# Reading the interface of a minibinder against a winged helix-turn-helix regulator

The target is a winged helix-turn-helix transcriptional regulator from the DPANN group of archaea, possibly one domain of the full protein.

Target sequence: MEKSMVAAVSLYRSSKYRQKILICLAGKTMTPSEIAKQVGIRLNHVSMVLTGLKKASLVTCLNEHNKRGRLYELTETGRKVVSHENGNSN

Starting 90-residue minibinder: DDDYIEILKAIAKTQLNVADDEEKDDADDQEDFKQAIKFILKFIEKIIKETEDPKQRKKLKKLAKILTKAMGKNKDAKKKALKEFLKVLS

Structure prediction before any mutation:
């Protein structure tokens, strides 16, 4: 297994909120506000988790120049981690 | 496996990179970092069992002790331990 994949799995398994947000994004493009509503946590917490996930290359922002309405989706690595750990996404 | 040093480096660097974006007083964030260190320790223990070279095994045990000593300490101490871990691994 590639070292980038093992590092990504370590992030997934070490945080319930990283797990919930990554699962939430499976097959979807969402704003932080939409993610916050679906996961049931505060918007600023979602934003902090997304920043870390983006640094780890598990998510990407499609419209970084916007200050509002930023859209996030899983990267290829993010999709692989979610698929590997769950087998299915909803 | 010849790449386990690079895998351990990747995990440790990734965990440190995202740790600064989490809330200071959130008990879940403190638990997350504890779980990250547990993940690294489980990985090291598996490698030690498969390593026959006594010098490499001693190095791996030293690495594990750095993290184990920090396990009962605060997040800043755990971050320092993980930075020391990276230095020894280099």

The target's site is mostly helical, combining nonpolar residues (V6, A7, L11, M48), serines (S10, S14, S15) and positive charges (K3, R13, R18, R42, K55). The binder faces it with helix 1, helix 2 and the loop between them.

Each candidate adds binder mutations to the template, the best design so far, and is compared with it. All structures and effects on binding are computed estimates, untested by experiment.

## I7->T and D21->I

What happens when helix 1 gains a threonine and the loop an isoleucine?

Result: The predicted effect is negative, so the template stays. Binder I7 originally rests against target K3 and V6, while binder D21 forms a salt bridge with target K55. The candidate has no reliable placement, and either mutation could be responsible.

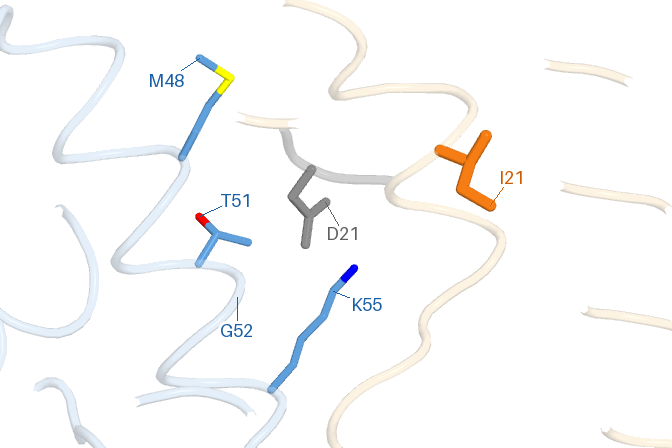
D21->I overlaid on the earlier pose near target M48, T51, G52 and K55, with the old side chain gray, the new one orange and target residues blue. Only one of the repeated predictions is pictured each time, with dashes for its possible hydrogen bonds; the discussion ignores those that don't recur across predictions.

## I7->T and Q35->N

What if that threonine comes with a shorter amide in helix 2?

Result: This pair has a positive predicted effect and enters the template. Binder T7 still meets target V6 but leaves K3, and N35 lies against target S14 as glutamine did. Binder E6 loses its salt bridge to target K3, so the contacts do not explain the gain.

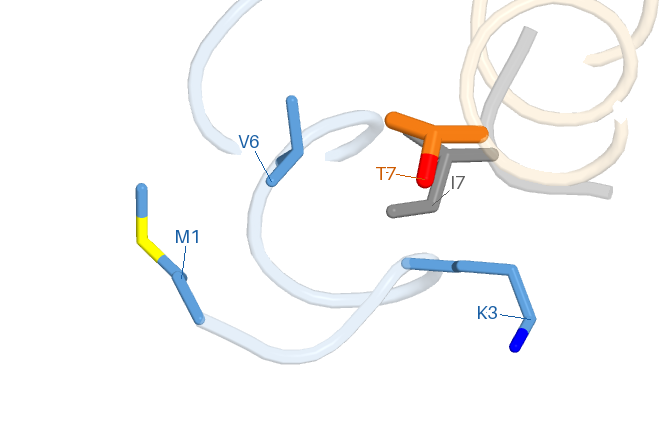
I7->T beside target M1, K3 and V6.

## D21->I

How does the loop isoleucine fare alone?

Result: The predicted effect is strongly negative. In the template, binder D21 touches target T51 and pairs with K55. Isoleucine cannot pair charges, and its branched, oily side chain may suit this loop poorly. No dependable binding arrangement emerges.

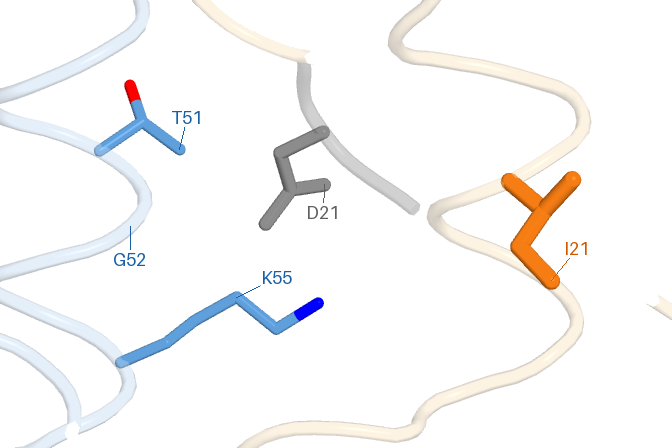
D21->I overlaid on the earlier pose near target T51, G52 and K55.

## A10->P and E23->L

Can helix 1 take a proline while the loop takes a leucine?

Result: The prediction is sharply negative, with the binder's placement uncertain. Binder A10 touches target K3, and proline there may distort the helix. Leucine could preserve binder E23's contact with target M48, but neither its salt bridge to R42 nor its side-chain hydrogen bonding to N44.

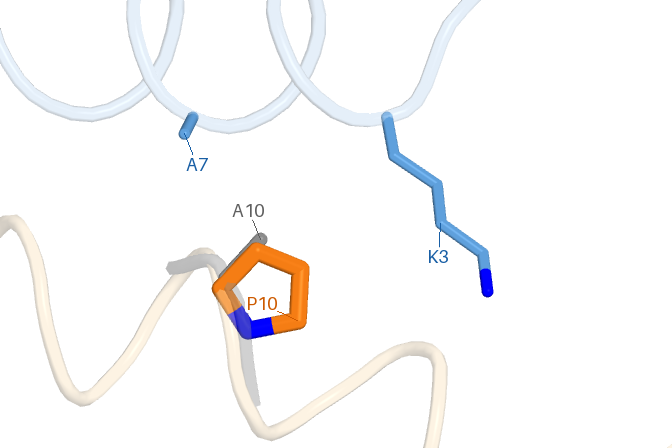
A10->P beside target K3 and A7.

## I11->L and F43->L

What does a leucine in each helix do?

Result: Together they have a large negative predicted effect. Binder I11 sits against target V6, which binder F43 only grazes. Reshaping both side chains may disturb the fit around that valine, but no trustworthy complex is available to show it.

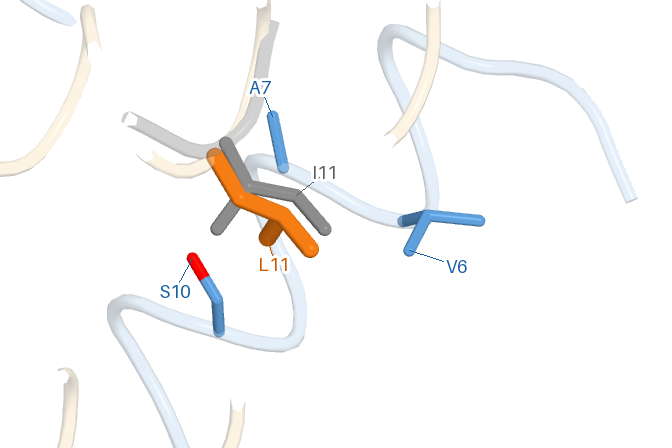
I11->L overlaid on the earlier pose near target V6, A7 and S10.

## T7->V, D29->E and F39->L

How do these fairly conservative mutations combine?

Result: Their predicted effect is heavily negative, and docking becomes uncertain. In the template, binder T7 meets target V6, D29 has no lasting partner, and F39 covers target V6, V9, S10 and R13. Losing that broad ring is a plausible cause, though it is not isolated.

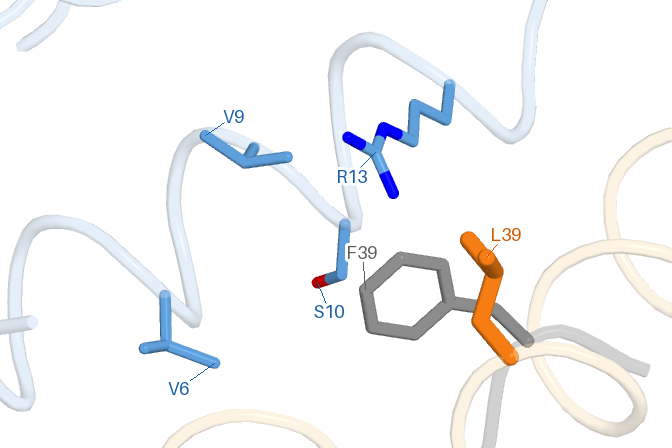
F39->L beside target V6, V9, S10 and R13.

## E23->L and F39->K

What if the loop loses a charge and helix 2 gains one?

Result: A strongly negative effect is predicted, with no settled position on the target. Binder E23 gives up its ability to pair with target R42, and lysine replaces the ring that covered target V6 through R13. Repulsion from that arginine may contribute.

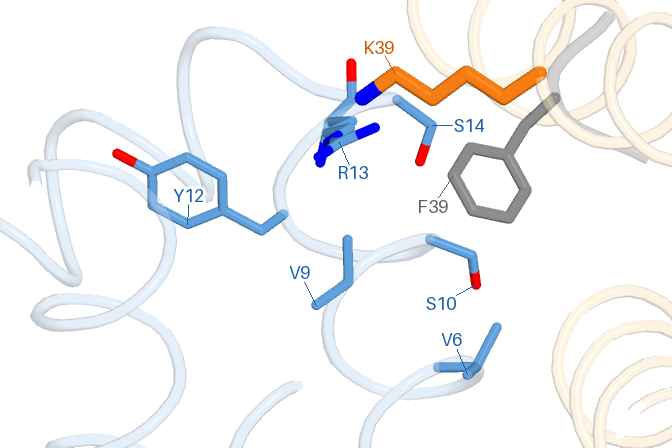
F39->K overlaid on the earlier pose near target V6, V9, S10 and R13.

## A10->V and Q15->H

Is there room for valine and histidine in helix 1?

Result: The predicted effect is positive, and both are carried forward. Binder H15 keeps a hydrogen bond to target S10 and adds close contact with S10 and L11, although glutamine's bond to the S10 backbone goes. Binder V10 only brushes target K3 and A7. A ring that both bonds and packs may help, but credit belongs to the pair.

Salt bridges also shift: binder D3 and D25 engage target K3 and R42, while binder D21 and E22 release target K55 and R18. D21's bridge therefore appears dispensable.

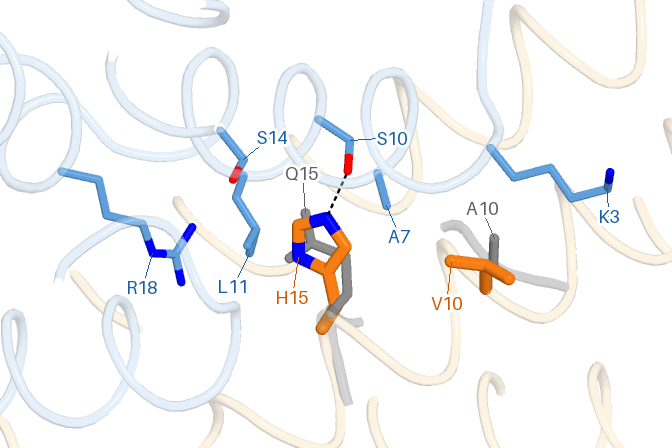
Q15->H and A10->V among target K3, A7, S10 and L11.

## H15->L

Can leucine stand in for the histidine?

Result: On its own, this mutation is predicted to be strongly negative, leaving no credible docking. Leucine could touch target L11, but its side chain cannot hydrogen-bond to target S10. Both glutamine and histidine make that bond, suggesting that binder position 15 needs a polar group.

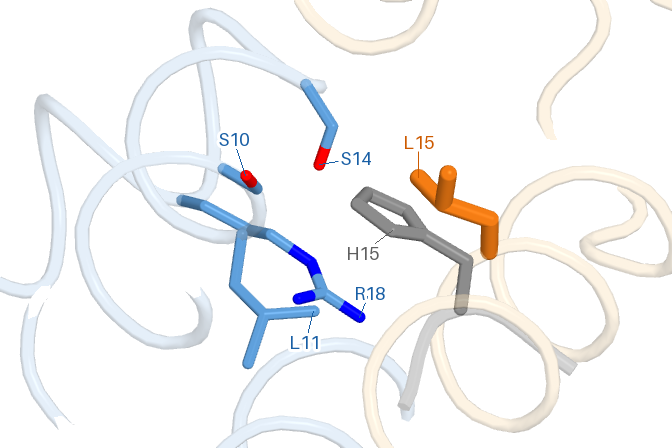
H15->L beside target S10, L11, S14 and R18.

## E6->W and N35->M

What comes of a larger, less polar residue in each helix?

Result: The predicted effect is negative by a wide margin, and placement is unresolved. Binder E6 lies against target K3, while N35 now hydrogen-bonds to the target S14 backbone. Tryptophan removes a complementary charge and methionine removes the amide, so either could hurt.

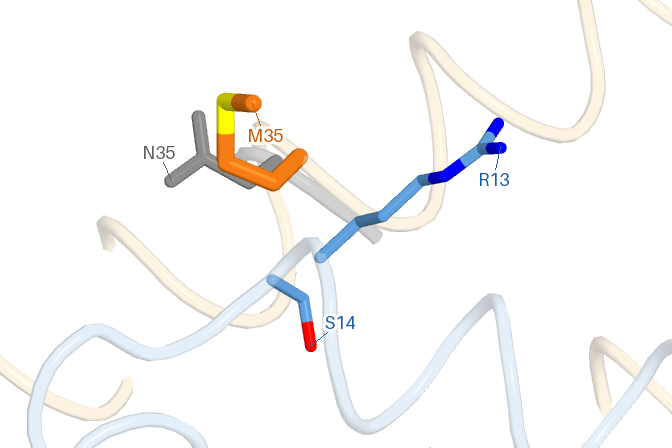
N35->M beside target R13 and S14.

## D32->E and N35->Y

How does helix 2 respond to a longer acid and a tyrosine?

Result: The candidate shows a large negative predicted effect. Binder E32 trades aspartate's hydrogen bond to target S15 for a salt bridge with R18. Binder Y35 leans on target R13 and S14 without the backbone bond. Binder K24 also approaches target R18, a like charge. The new contacts apparently fail to compensate.

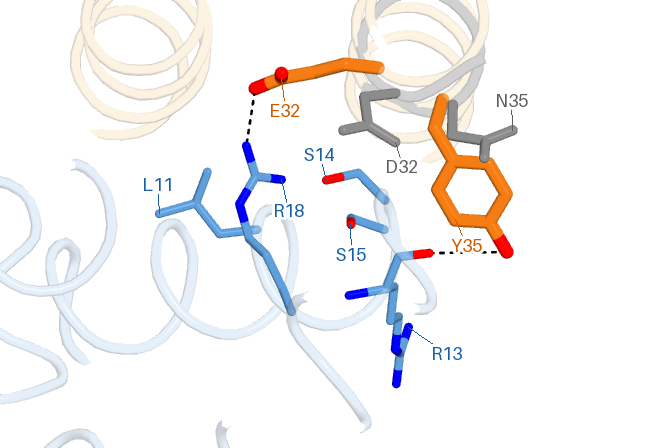
D32->E and N35->Y among target R13, S14, S15 and R18.

## D25->E and A36->Q

What follows from lengthening a loop acid and a helix 2 alanine?

Result: The effect is predicted to be strongly negative. Binder E25 loses aspartate's bridge to target R42. Binder Q36 presses on target S14, which alanine only skimmed, and neighboring N35 loses its bond there, perhaps through crowding. Binder D21 and E22 regain their salt bridges without rescuing the candidate.

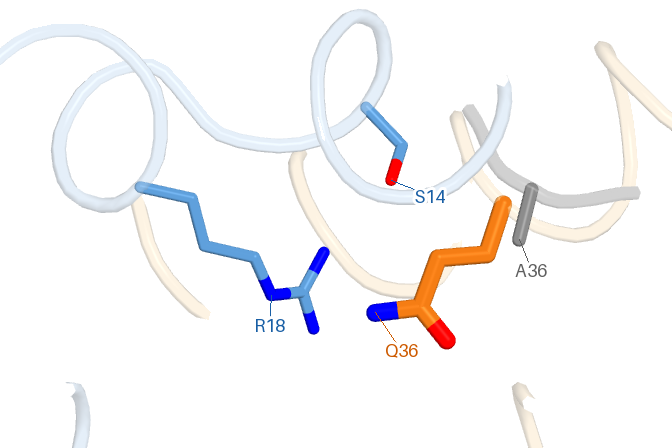
A36->Q beside target S14 and R18.

## E6->K

Does reversing a charge in helix 1 matter?

Result: It does, with a negative predicted effect. Binder K6 still touches target K3, but now sets like charges together, a likely penalty. Farther away, binder N17 loses its backbone hydrogen bond with target K55, and D25 its bridge to target R42.

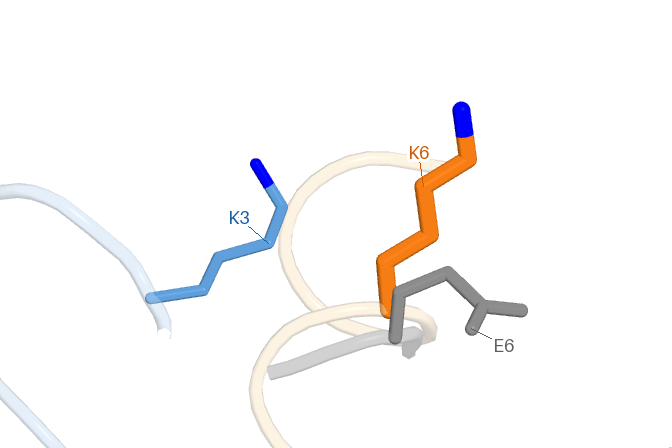
E6->K beside target K3.

## D32->Y

What does tyrosine alone do at position 32?

Result: The predicted effect is large and negative. Binder Y32 lies against target S14 and R18 and hydrogen-bonds to R18, abandoning S15. Glutamate made a similar switch, suggesting that the short aspartate's bond to target S15 is worth more than reaching the arginine.

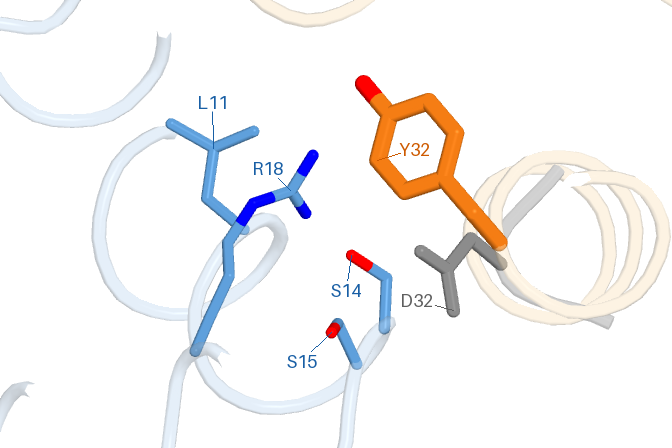
D32->Y among target L11, S14, S15 and R18.

## D3->E, N17->M and A36->G

How do mutations spread across both helices add up?

Result: The net predicted effect is negative. Binder E3 drops aspartate's bridge to target K3. Binder M17 touches target K55 and A56 without the earlier backbone bond, and G36 makes only glancing contacts and may loosen helix 2. Binder D32 also loses its bond to target S15. No single cause can be assigned.

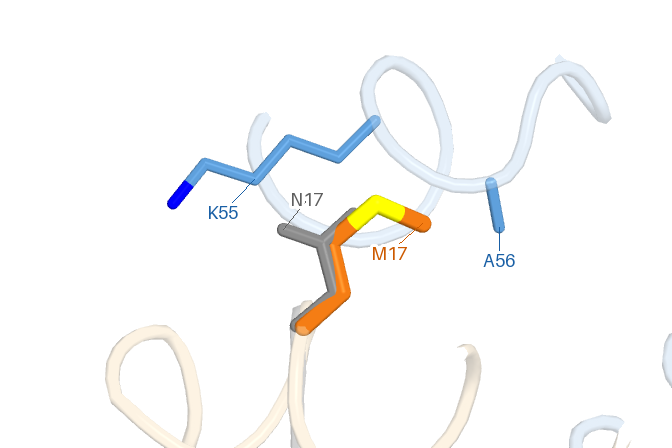
N17->M beside target K55 and A56.

## T7->E, T14->Y and E22->L

What if both helix 1 threonines change along with a loop glutamate?

Result: A steeply negative effect is predicted, with no convincing bound arrangement. In the template, binder T7 meets target V6, T14 fits against target A7 and L11, and E22 touches target M48. A charge beside valine or a bulky ring at position 14 could each spoil the fit.

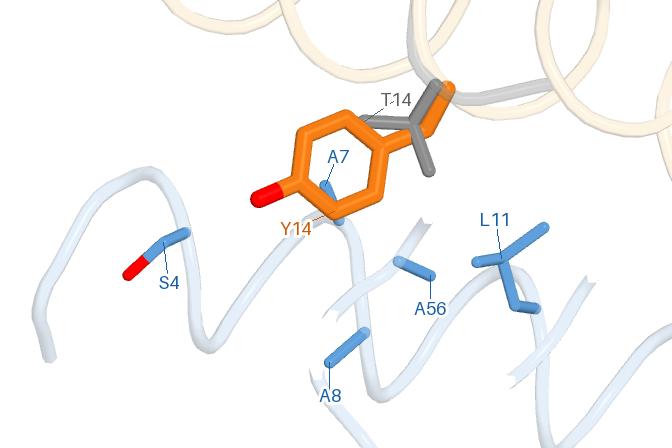
T14->Y among target S4, A7, A8, L11 and A56.

## L41->I

Does swapping leucine for its isomer in helix 2 register?

Result: The predicted effect is positive, and I41 joins the template. Neither side chain holds a target contact. Binder D21 and E22 recover bridges to target K55 and R18, while D25 loses target R42. Altered packing within the binder may be responsible, but the contacts leave this open.

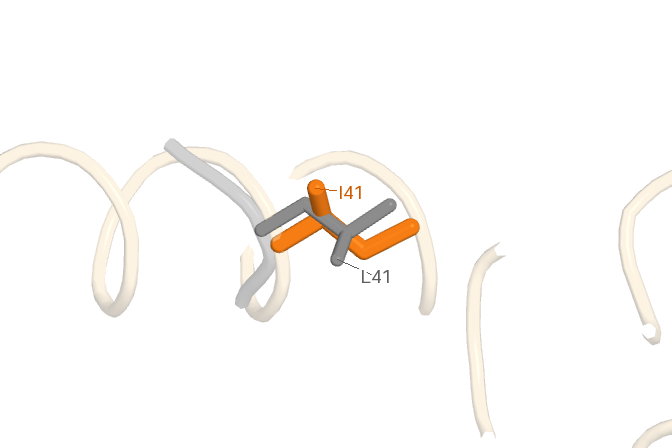
L41->I, with no target residue close enough to be drawn.

## E22->R, F39->W and F43->L

What happens with a reversed loop charge and both helix 2 phenylalanines replaced?

Result: The combination earns a positive predicted effect and becomes the template. Binder W39 spans target S10, R13 and S14, where phenylalanine most recently met V6 and S10. Binder R22 leaves target R18 and M48, and L43 leaves target V6. Meanwhile, binder E6 regains its bridge to target K3, and V10 settles against target V6 and A7. The larger ring may drive the gain, but it is never tested alone.

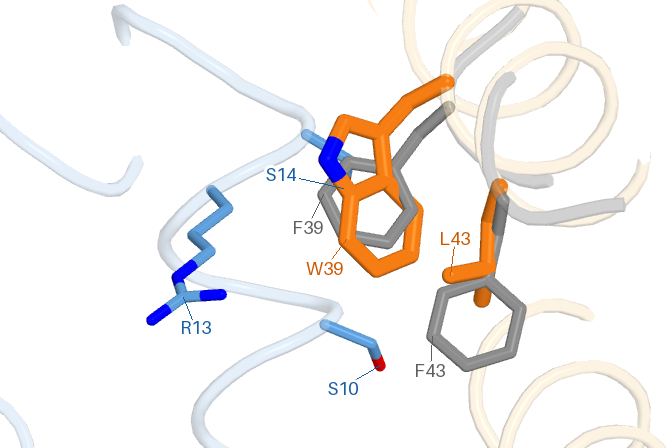
F39->W and F43->L, with the old binder overlaid on the new pose, near target S10, R13 and S14.

## What the target wants from a binder

The best design is this last template, with a confidently modeled interface and a large positive predicted effect relative to the start. It carries I7->T, A10->V, Q15->H, E22->R, Q35->N, F39->W, L41->I and F43->L.

Final sequence: DDDYIETLKVIAKTHLNVADDREKDDADDQEDFKNAIKWIIKLIEKIIKETEDPKQRKKLKKLAKILTKAMGKNKDAKKKALKEFLKVLS

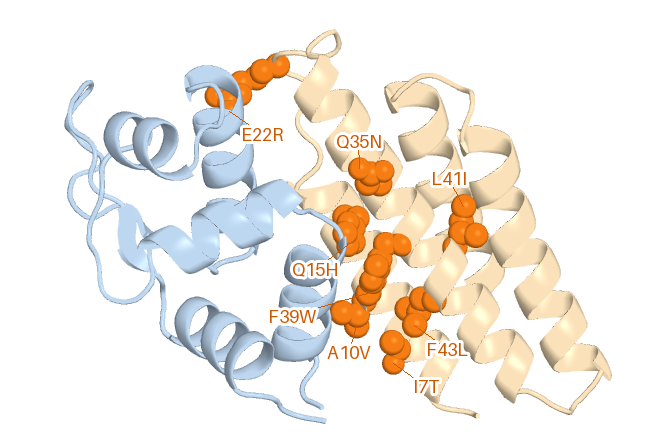
The final complex, with the target pale blue, the binder pale orange and side chains that differ from the start as orange spheres.

The predictions favor compact side chains at binder V10, I11, T14 and V18, covering the target surface around V6, A7, L11 and G52. Binder position 15 suits a polar residue that bonds to target S10, and position 39 a broad aromatic ring over target S10 and R13.

Around these, the models favor acids: binder E6 opposite target K3, and the short D32 bonded to target S15. In the final complex, binder D26 and D28 pair with target R42, while E23 and E31 hydrogen-bond to target N44 and Y17.

The clearest things to avoid, each predicted to hurt on its own, are lysine at binder position 6, leucine at 15, isoleucine at 21 and tyrosine at 32. Proline in helix 1 and bulk at 14, 35 or 36 are suspect only from combinations. Peripheral salt bridges come and go in both better and worse candidates, so gaining one is weak evidence of better predicted binding.